# Side-chain changes in a minibinder against a lipoprotein

## The starting design

The starting design was a three-helix minibinder of 64 residues, set against a lipoprotein target.

Target sequence: MKKLAAVVIASTLLSACAQPPYARIASDYDQKMAEAKKHDAEFAEKVRNINLETADVGEKPKNYKELVQVTIKDALKDPDSAKFSDFTPLRKEVMVENRNFVYGYSTCVFVNAKNSYGGYTGKQLYWAFIRNGQVLRFKNTNDQYGDIIFVGRKVNCN

Starting binder: SRESQRKEFEQVLEFYRSLLESGELTEAQALKAVKKEFDELFDQYPGNGLAKEFKQIFEEFVSQ

Modelled complex:
Amino acid sequence: MKKLAAVVIASTLLSACAQPPYARIASDYDQKMAEAKKHDAEFAEKVRNINLETADVGEKPKNYKELVQVTIKDALKDPDSAKFSDFTPLRKEVMVENRNFVYGYSTCVFVNAKNSYGGYTGKQLYWAFIRNGQVLRFKNTNDQYGDIIFVGRKVNCN
Amino acid sequence: SRESQRKEFEQVLEFYRSLLESGELTEAQALKAVKKEFDELFDQYPGNGLAKEFKQIFEEFVSQ
Repeated sequence: MKKLAAVVIASTLLSACAQPPYARIASDYDQKMAEAKKHDAEFAEKVRNINLETADVGEKPKNYKELVQVTIKDALKDPDSAKFSDFTPLRKEVMVENRNFVYGYSTCVFVNAKNSYGGYTGKQLYWAFIRNGQVLRFKNTNDQYGDIIFVGRKVNCN
Repeated sequence: SRESQRKEFEQVLEFYRSLLESGELTEAQALKAVKKEFDELFDQYPGNGLAKEFKQIFEEFVSQ
């Protein structure tokens, strides 16, 4: 009993003290990956339990098209060139911010604006999320990760 | 330069952290992506001073 306990303690201490820096990175990575998978499983359970019918989505924005246009224009290189078309009706939606759910409304809209070379590149489908009269997030659905809201939930423009 | 490459790697880490916070990656996906970026840089520059700097930055990301 003491021999096994002493050998285990000495082995773990010697392994931690003797490991080169690269070997320590590999050990920390495996431990952090296991923790990450546990946290991901917990989050996935919360995603499965999303209920937009009962969620507190806040006030339905009356002027959502103007809110979205102003917000997207502020991020464009040539805001005055921007053309907006085919806004979808608001739908209840959920996003993730700081690893937490935020409930609100989403809409999609086509945006066509001049690039930095002064040419129109064609309309792009944007998704925007609104909570209590503010656009909290928007993205071009053609960008990397643009077709999902978060892992487990796709952008829905219907 | 060394400072420019270190800054570029830190920007890559911040990019993946932002995707984790928005839920566009899982924690496991973000960690795997950062590990892949680190391994690729380490393979390109083994045994130079940049490898040590990248390792320190990666350890900070992993420990959070």

The binder's second and third helices lay along a helical stretch of the target, from Tyr22 to Asp40. The end of its first helix and the following loop made backbone hydrogen bonds to target Asn98, Arg99 and Val151 and leaned against Tyr145. Binder Glu27, at the start of helix 2, linked these regions by reaching both His39 and Arg99 of the target.

All structures and outcomes here are computed predictions, untested by experiment. Each variant was compared with its parent, the best design up to that point.

## K32Y and F38L

These helix 2 changes left predicted binding about the same. Tyr32, like the lysine before it, only grazed target Tyr29 and Met33. Leu38 sat more firmly against target Ile25 than the phenylalanine had, while binder Glu27 lost its salt bridge to target Arg99. Neither change was kept.

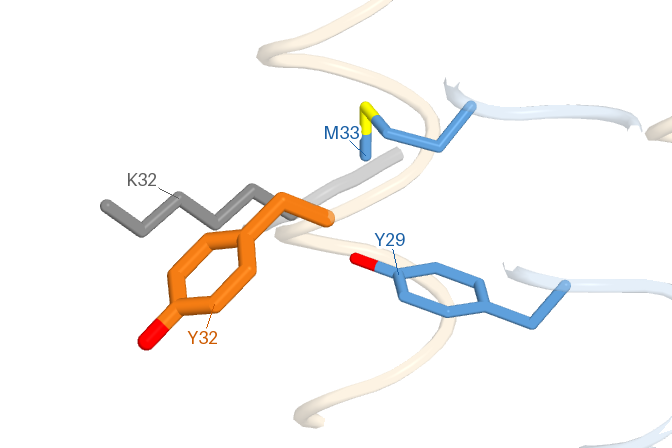
K32Y near target Tyr29 and Met33, with the old side chain in gray, the new one in orange and target residues in blue. Throughout, dashed lines are the polar contacts of just the one model drawn; some don't hold up in repeat predictions, and the text doesn't count them.

## S22D and Q29R

The modelled interaction was essentially unchanged, and the parent stayed. Asp22 formed a salt bridge with target Arg137, which the serine had scarcely reached, while Arg29 gave up a faint contact with target Val151. Binder Leu20 lost its contact with target Arg99, and binder Thr26 its hydrogen bond to target Asp40, possibly offsetting the new charge pair.

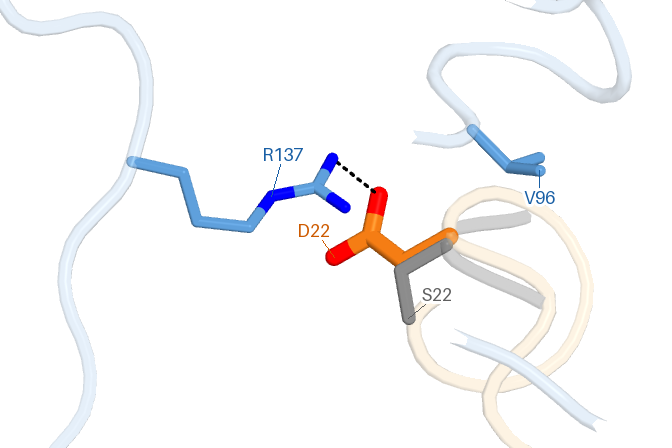
S22D beside target Val96 and Arg137.

## L19M, D39E, K55Q and E59D

This set made no appreciable difference to predicted binding and was dropped. Met19 and Gln55 took over their predecessors' contacts with target Tyr145 and Ile25, respectively. The two swaps between acidic residues removed only marginal contacts with target Tyr22 and Ile25.

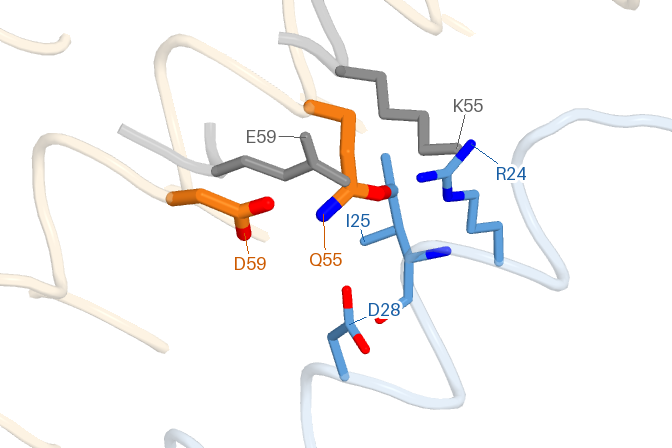
K55Q and E59D near target Arg24, Ile25 and Asp28, with the old binder laid onto the new pose.

## L20Q and E59M

Predicted binding again matched the parent, which was retained. Met59 lay against target Ile25 and Asp28, where the glutamate had only brushed Ile25, and helix 2 gained contacts with target Tyr22. However, target Arg99 had less contact with Gln20 than with the leucine, and lost its salt bridge to binder Glu27.

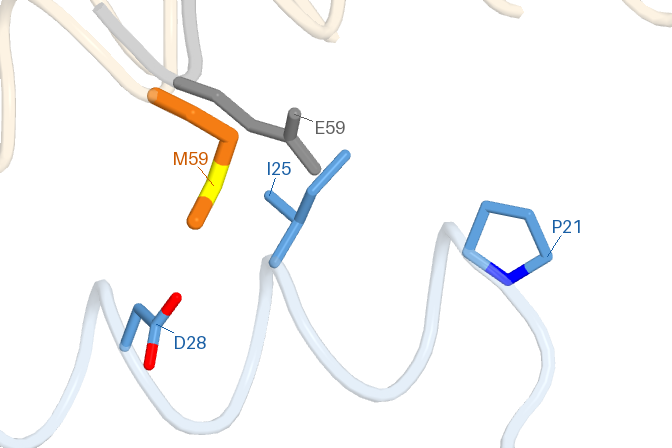
E59M with target Pro21, Ile25 and Asp28.

## E24D, L25Y, E27P and Q29M

Together these changes were predicted to impair binding severely, and they were discarded. The variant could not be placed reliably on the target, so its contacts are unknown. In the parent, Glu24 paired with target Lys139, Leu25 rested on Tyr145, and Glu27 bonded to His39 and Arg99. Proline cannot make those polar side-chain bonds, and several neighbouring changes may have reshaped the turn into helix 2, but no single one can be blamed.

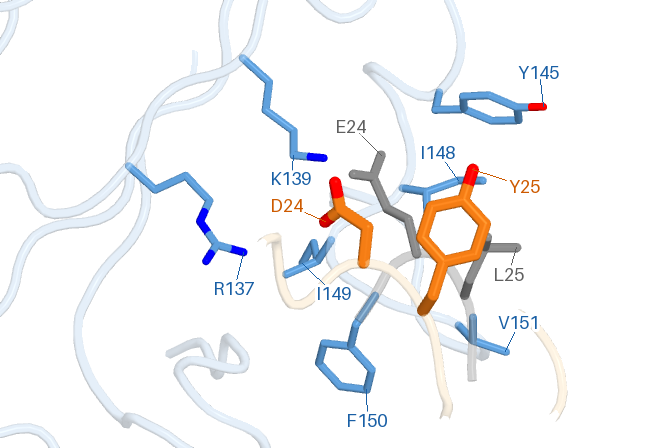
E24D and L25Y among target residues including Lys139, Tyr145 and Val151.

## E21R and F38M

The modelled interaction became neither stronger nor weaker, so the parent stayed. Arg21 lay against target Asn98 and kept the backbone hydrogen bond to it, but lost the one to Arg99. Met38 settled against target Ile25, while binder Glu59 came close to the similarly charged target Asp28.

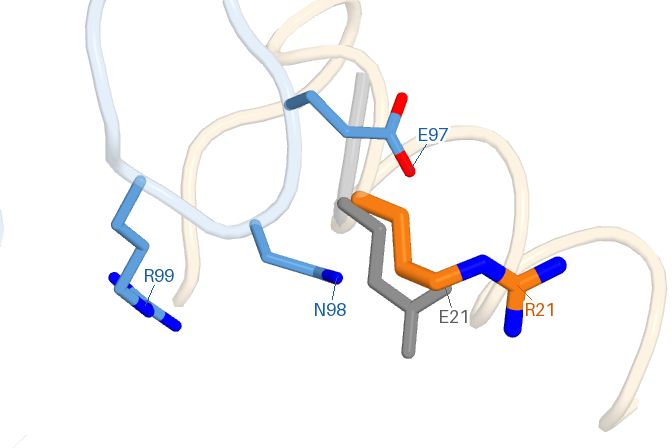
E21R beside target Glu97, Asn98 and Arg99.

## L19K, E21H, K32I and K55M

This combination was predicted to be neutral for binding and was not kept. Lys19 still met target Tyr145, and Met55 still met Ile25. His21 preserved the backbone bonds while leaning on target Arg99, and Ile32 made firmer contact with target Met33. Binder Glu59 also gained a salt bridge to target Arg24. The contacts do not explain why these additions brought no benefit.

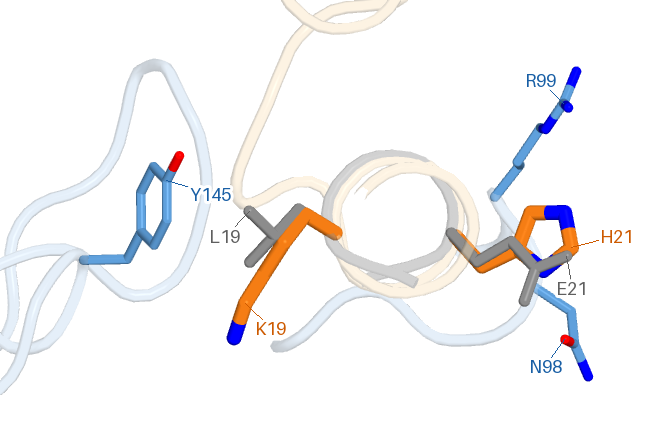
E21H and L19K with target Asn98, Arg99 and Tyr145.

## E24Y and E59Y

The two tyrosines left computed binding about where it was, and neither was adopted. Tyr24 replaced the salt bridge to target Lys139 with a hydrogen bond and touched Ile148 as well as Tyr145, perhaps trading charge attraction for buried surface. Tyr59 lay against target Asp28, whereas the glutamate had grazed Ile25.

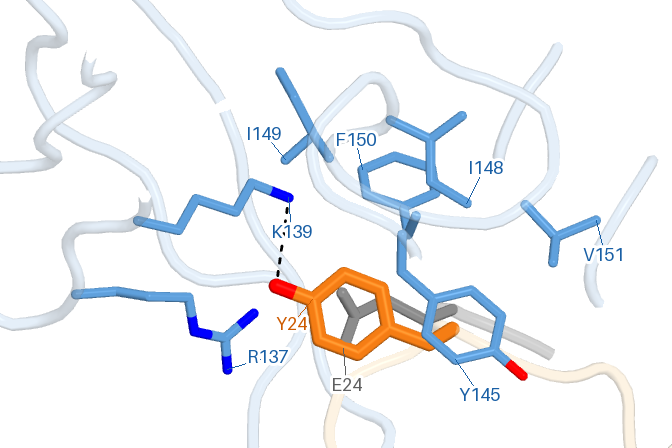
E24Y among target residues including Lys139, Tyr145 and Ile148.

## E21V, E24D, L25A and E59D

Predicted binding held steady, and the parent remained. The shorter Asp24 still paired with target Lys139, and Val21 kept the backbone bond to target Asn98. Ala25 no longer reached target Tyr145, and Asp59 sat near the negative charge of target Asp28. In this setting, the leucine at binder position 25 appeared dispensable.

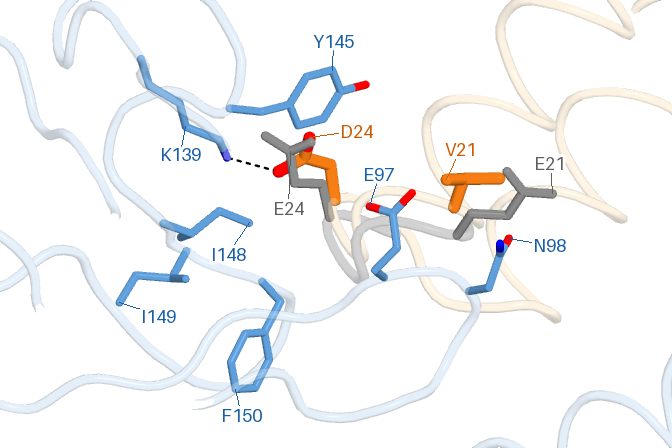
E24D and E21V near target residues including Asn98, Lys139 and Tyr145.

## F15Y and E24P

This pair had little effect on the modelled interaction and was set aside. Tyr15 made a hydrogen bond to target Gln144, where phenylalanine, lacking the hydroxyl, had no steady contact. Pro24 stayed against target Tyr145 but could not pair with Lys139, suggesting that this salt bridge was not essential.

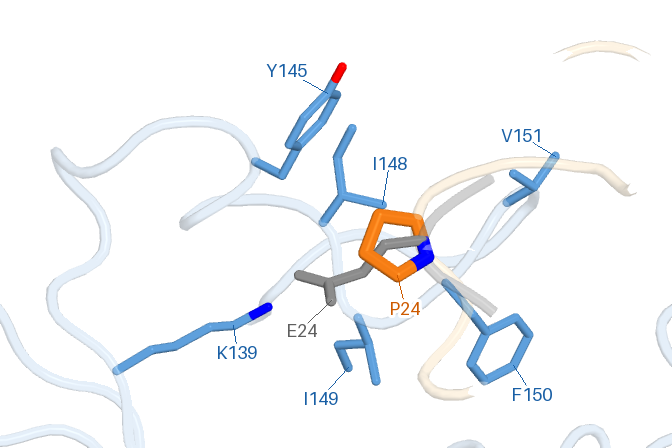
E24P near target residues including Lys139 and Tyr145.

## E21R, S22R, A28V and V62L

These changes were predicted to improve binding, and the variant became the parent. Val28 kept the alanine's backbone bond to target Asp40 and added contacts with Met33, Ala36 and Lys37. Leu62 reached target Asp28 and Tyr29 as well as Lys32, which the valine had already touched. Arg21 formed a salt bridge with target Glu97, though near the positive Arg137, against which binder Arg22 now rested.

Fuller nonpolar coverage of the target helix is a plausible explanation, especially as E21R had brought no gain alongside F38M. None of the four changes was tested alone, however.

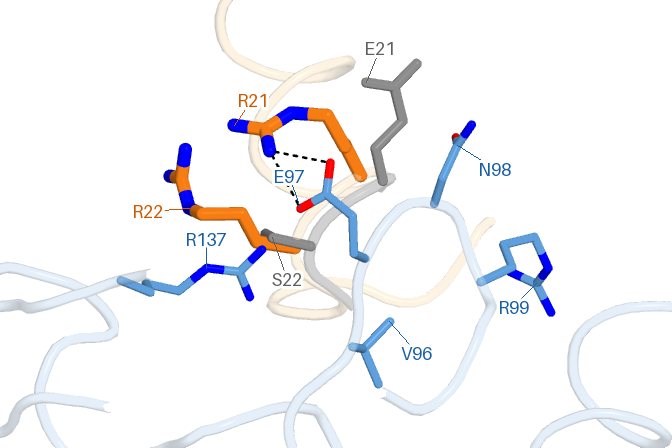
E21R and S22R with target Val96, Glu97, Asn98, Arg99 and Arg137.

## T26N, E27Q, L31V and K35W

The modelled interaction got weaker, and the changes were rejected. Gln27 lacked the glutamate's hydrogen bond to target His39 and its salt bridge to Arg99, and the smaller Val31 lost touch with target Lys32. Binder Arg21 also parted from target Glu97. Asn26 kept the threonine's contacts, while Trp35 spread beyond target Tyr29 to Ile25 and Ala26. The losses may have outweighed that extra surface.

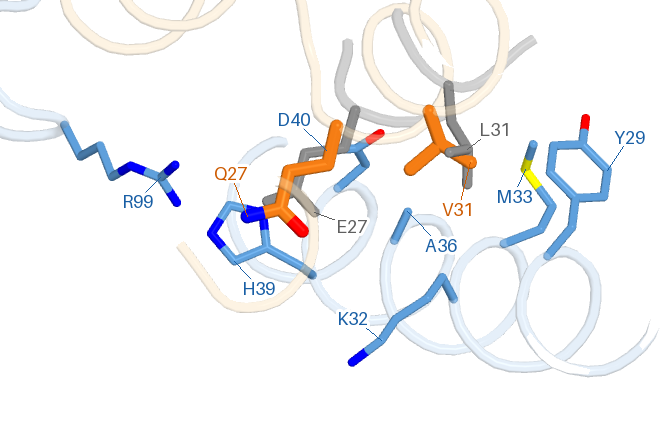
E27Q and L31V facing target residues including Lys32, His39 and Arg99.

## E27N and V28L

This pair was predicted to impair binding and was not carried forward. Asn27 hydrogen-bonded to target His39 and Arg99 but, being neutral, formed no salt bridge. Leu28 touched the same target residues as the valine, and binder Arg21 again lost target Glu97. The missing charge at position 27 could be responsible, although a poorer fit of leucine cannot be excluded.

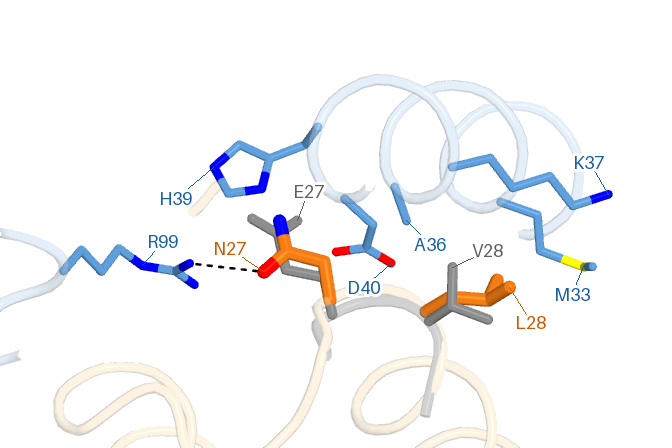
E27N and V28L with target Met33, Ala36, Lys37, His39, Asp40 and Arg99.

## E27K and E59L

Modelled binding weakened, so the parent stood. Lys27 still lay against target Ala36 and His39, but lost the hydrogen bond to His39 and placed a positive charge beside Arg99. Leu59 met target Asp28 instead of Ile25, and the binder's C-terminal end lost contacts with target Tyr29 and Lys32. Charge reversal is a likely contributor, since every variant that replaced Glu27 had fared worse.

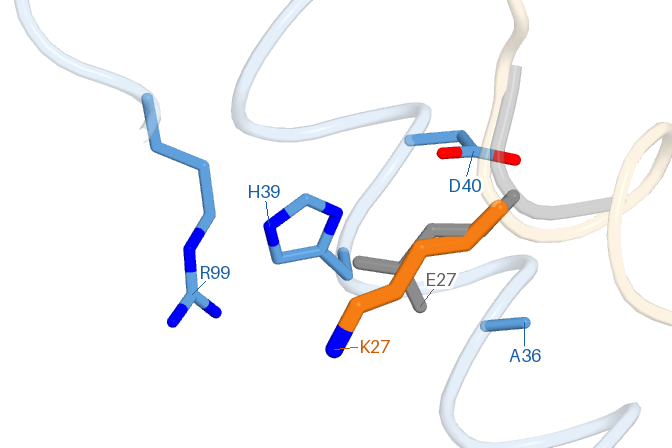
E27K beside target Ala36, His39, Asp40 and Arg99.

## L20F and F42M

The modelled interaction got stronger, and both changes passed into the new parent. Leu20 had no steady target contact in the previous parent, whereas Phe20 lay against target Arg99 and made a backbone hydrogen bond to it. An aromatic ring suits arginine's flat charged group and may have steadied this end of helix 1. Binder Arg21 regained its backbone bond to target Arg99 while losing the Glu97 salt bridge, which therefore seemed dispensable. Met42 preserved the contact with target Tyr22, which binder Lys55 now also reached, so either change could have contributed.

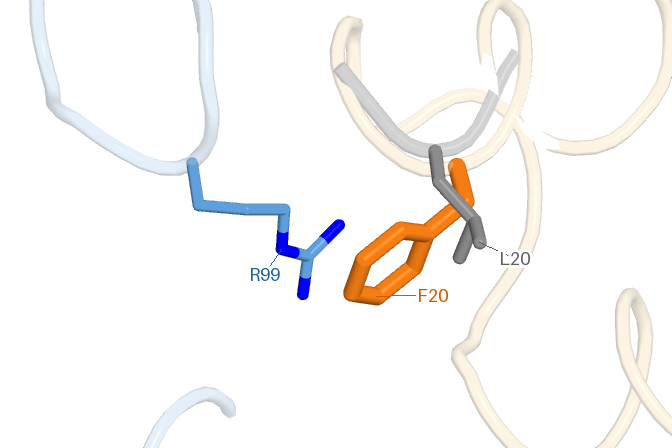
L20F beside target Arg99, with the old binder laid onto the new pose.

## L19Q, E24D, L31I and E60F

Predicted binding stayed level, and the set was not adopted. Gln19 and Asp24 both remained against target Tyr145, although the salt bridge to Lys139 disappeared. Ile31 added target Tyr29 to the leucine's contacts with Lys32 and Met33. Binder position 60 had no steady contact before or after.

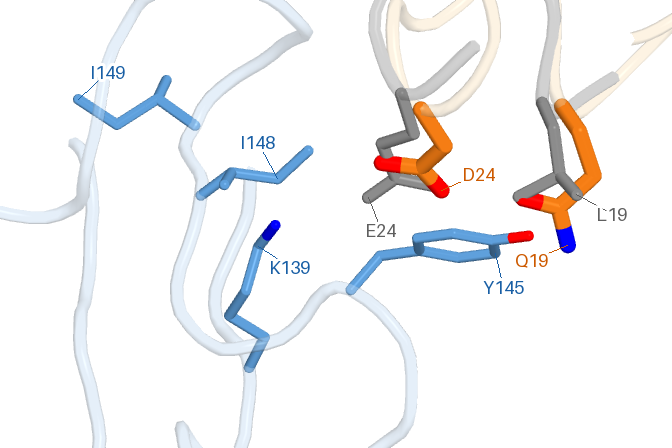
E24D and L19Q with target Lys139, Tyr145, Ile148 and Ile149.

## Q29E and K55E

The added negative charge hardly altered the modelled interaction, and the parent was retained. Glu29 only skimmed target Val151, as the glutamine had. Glu55 lost the lysine's contact with target Tyr22 but stayed against Ile25, suggesting that its charge mattered little here.

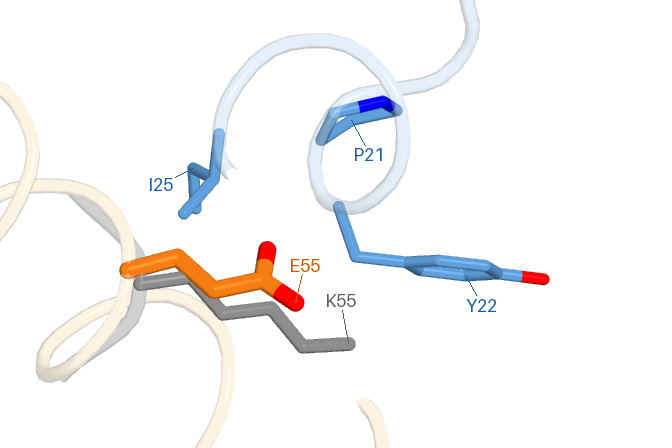
K55E near target Pro21, Tyr22 and Ile25.

## F58W and L62F

These larger helix 3 residues were predicted to impair binding and were discarded. Trp58 reached target Tyr29 in addition to Ile25, but Phe62 kept only target Lys32, giving up the leucine's contacts with Asp28 and Tyr29. Binder Lys55 left target Tyr22, and binder Gln64 lost its backbone bond to target Lys32. The combined bulk may have kept the helix from seating closely.

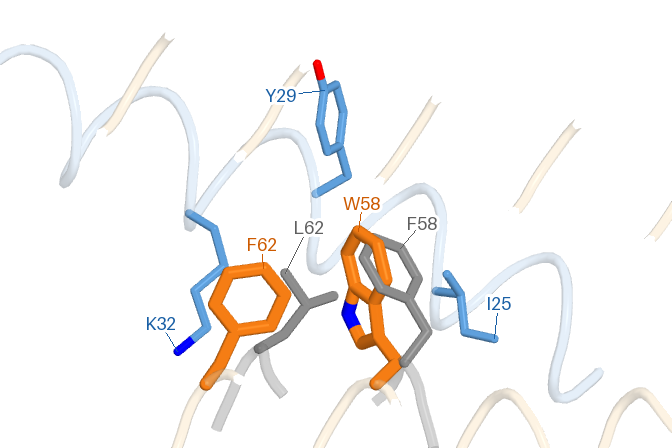
L62F and F58W with target Ile25, Tyr29 and Lys32, with the old binder laid onto the new pose.

## The resulting design

The best design overall carried L20F, E21R, S22R, A28V, F42M and V62L, and its modelled interaction was far stronger than that of the starting design.

Final binder: SRESQRKEFEQVLEFYRSLFRRGELTEVQALKAVKKEFDELMDQYPGNGLAKEFKQIFEEFLSQ

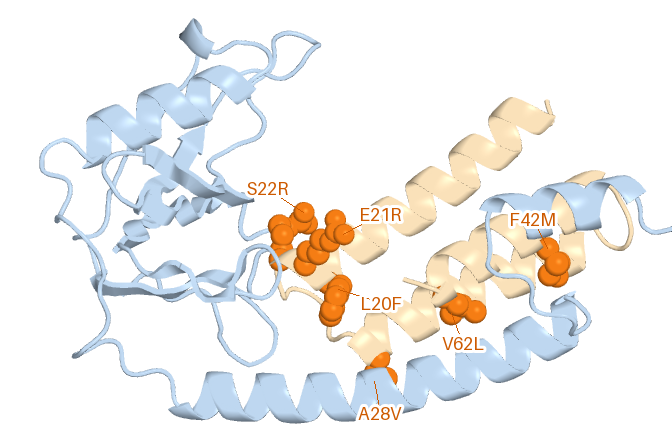
The final complex, with the target in pale blue, the binder in pale orange and side chains that differ from the start as orange spheres.

## What this target wants from a binder

Along the target's helical face, the predictions favored moderately sized nonpolar side chains: binder Val28 against Met33, Ala36 and Lys37, Leu31 against Lys32 and Met33, Met42 against Tyr22, Phe58 against Ile25, and Leu62 across Asp28, Tyr29 and Lys32. At the target's loops, they favored an aromatic binder residue 20 beside Arg99, with backbone bonds from binder positions 21 and 23 to target Asn98, Arg99 and Val151. Arginines at binder positions 21 and 22 belonged to a favored combination, but their individual value remained unresolved.

The predictions also favored glutamate at binder position 27, although it was never changed alone, and the final model showed its hydrogen bond to target His39 without the Arg99 salt bridge. Binder positions 19, 24, 55 and 59 accepted varied chemistry. The changes to avoid, on this evidence, were proline, a neutral amide or lysine at position 27, and larger aromatics at positions 58 and 62 together.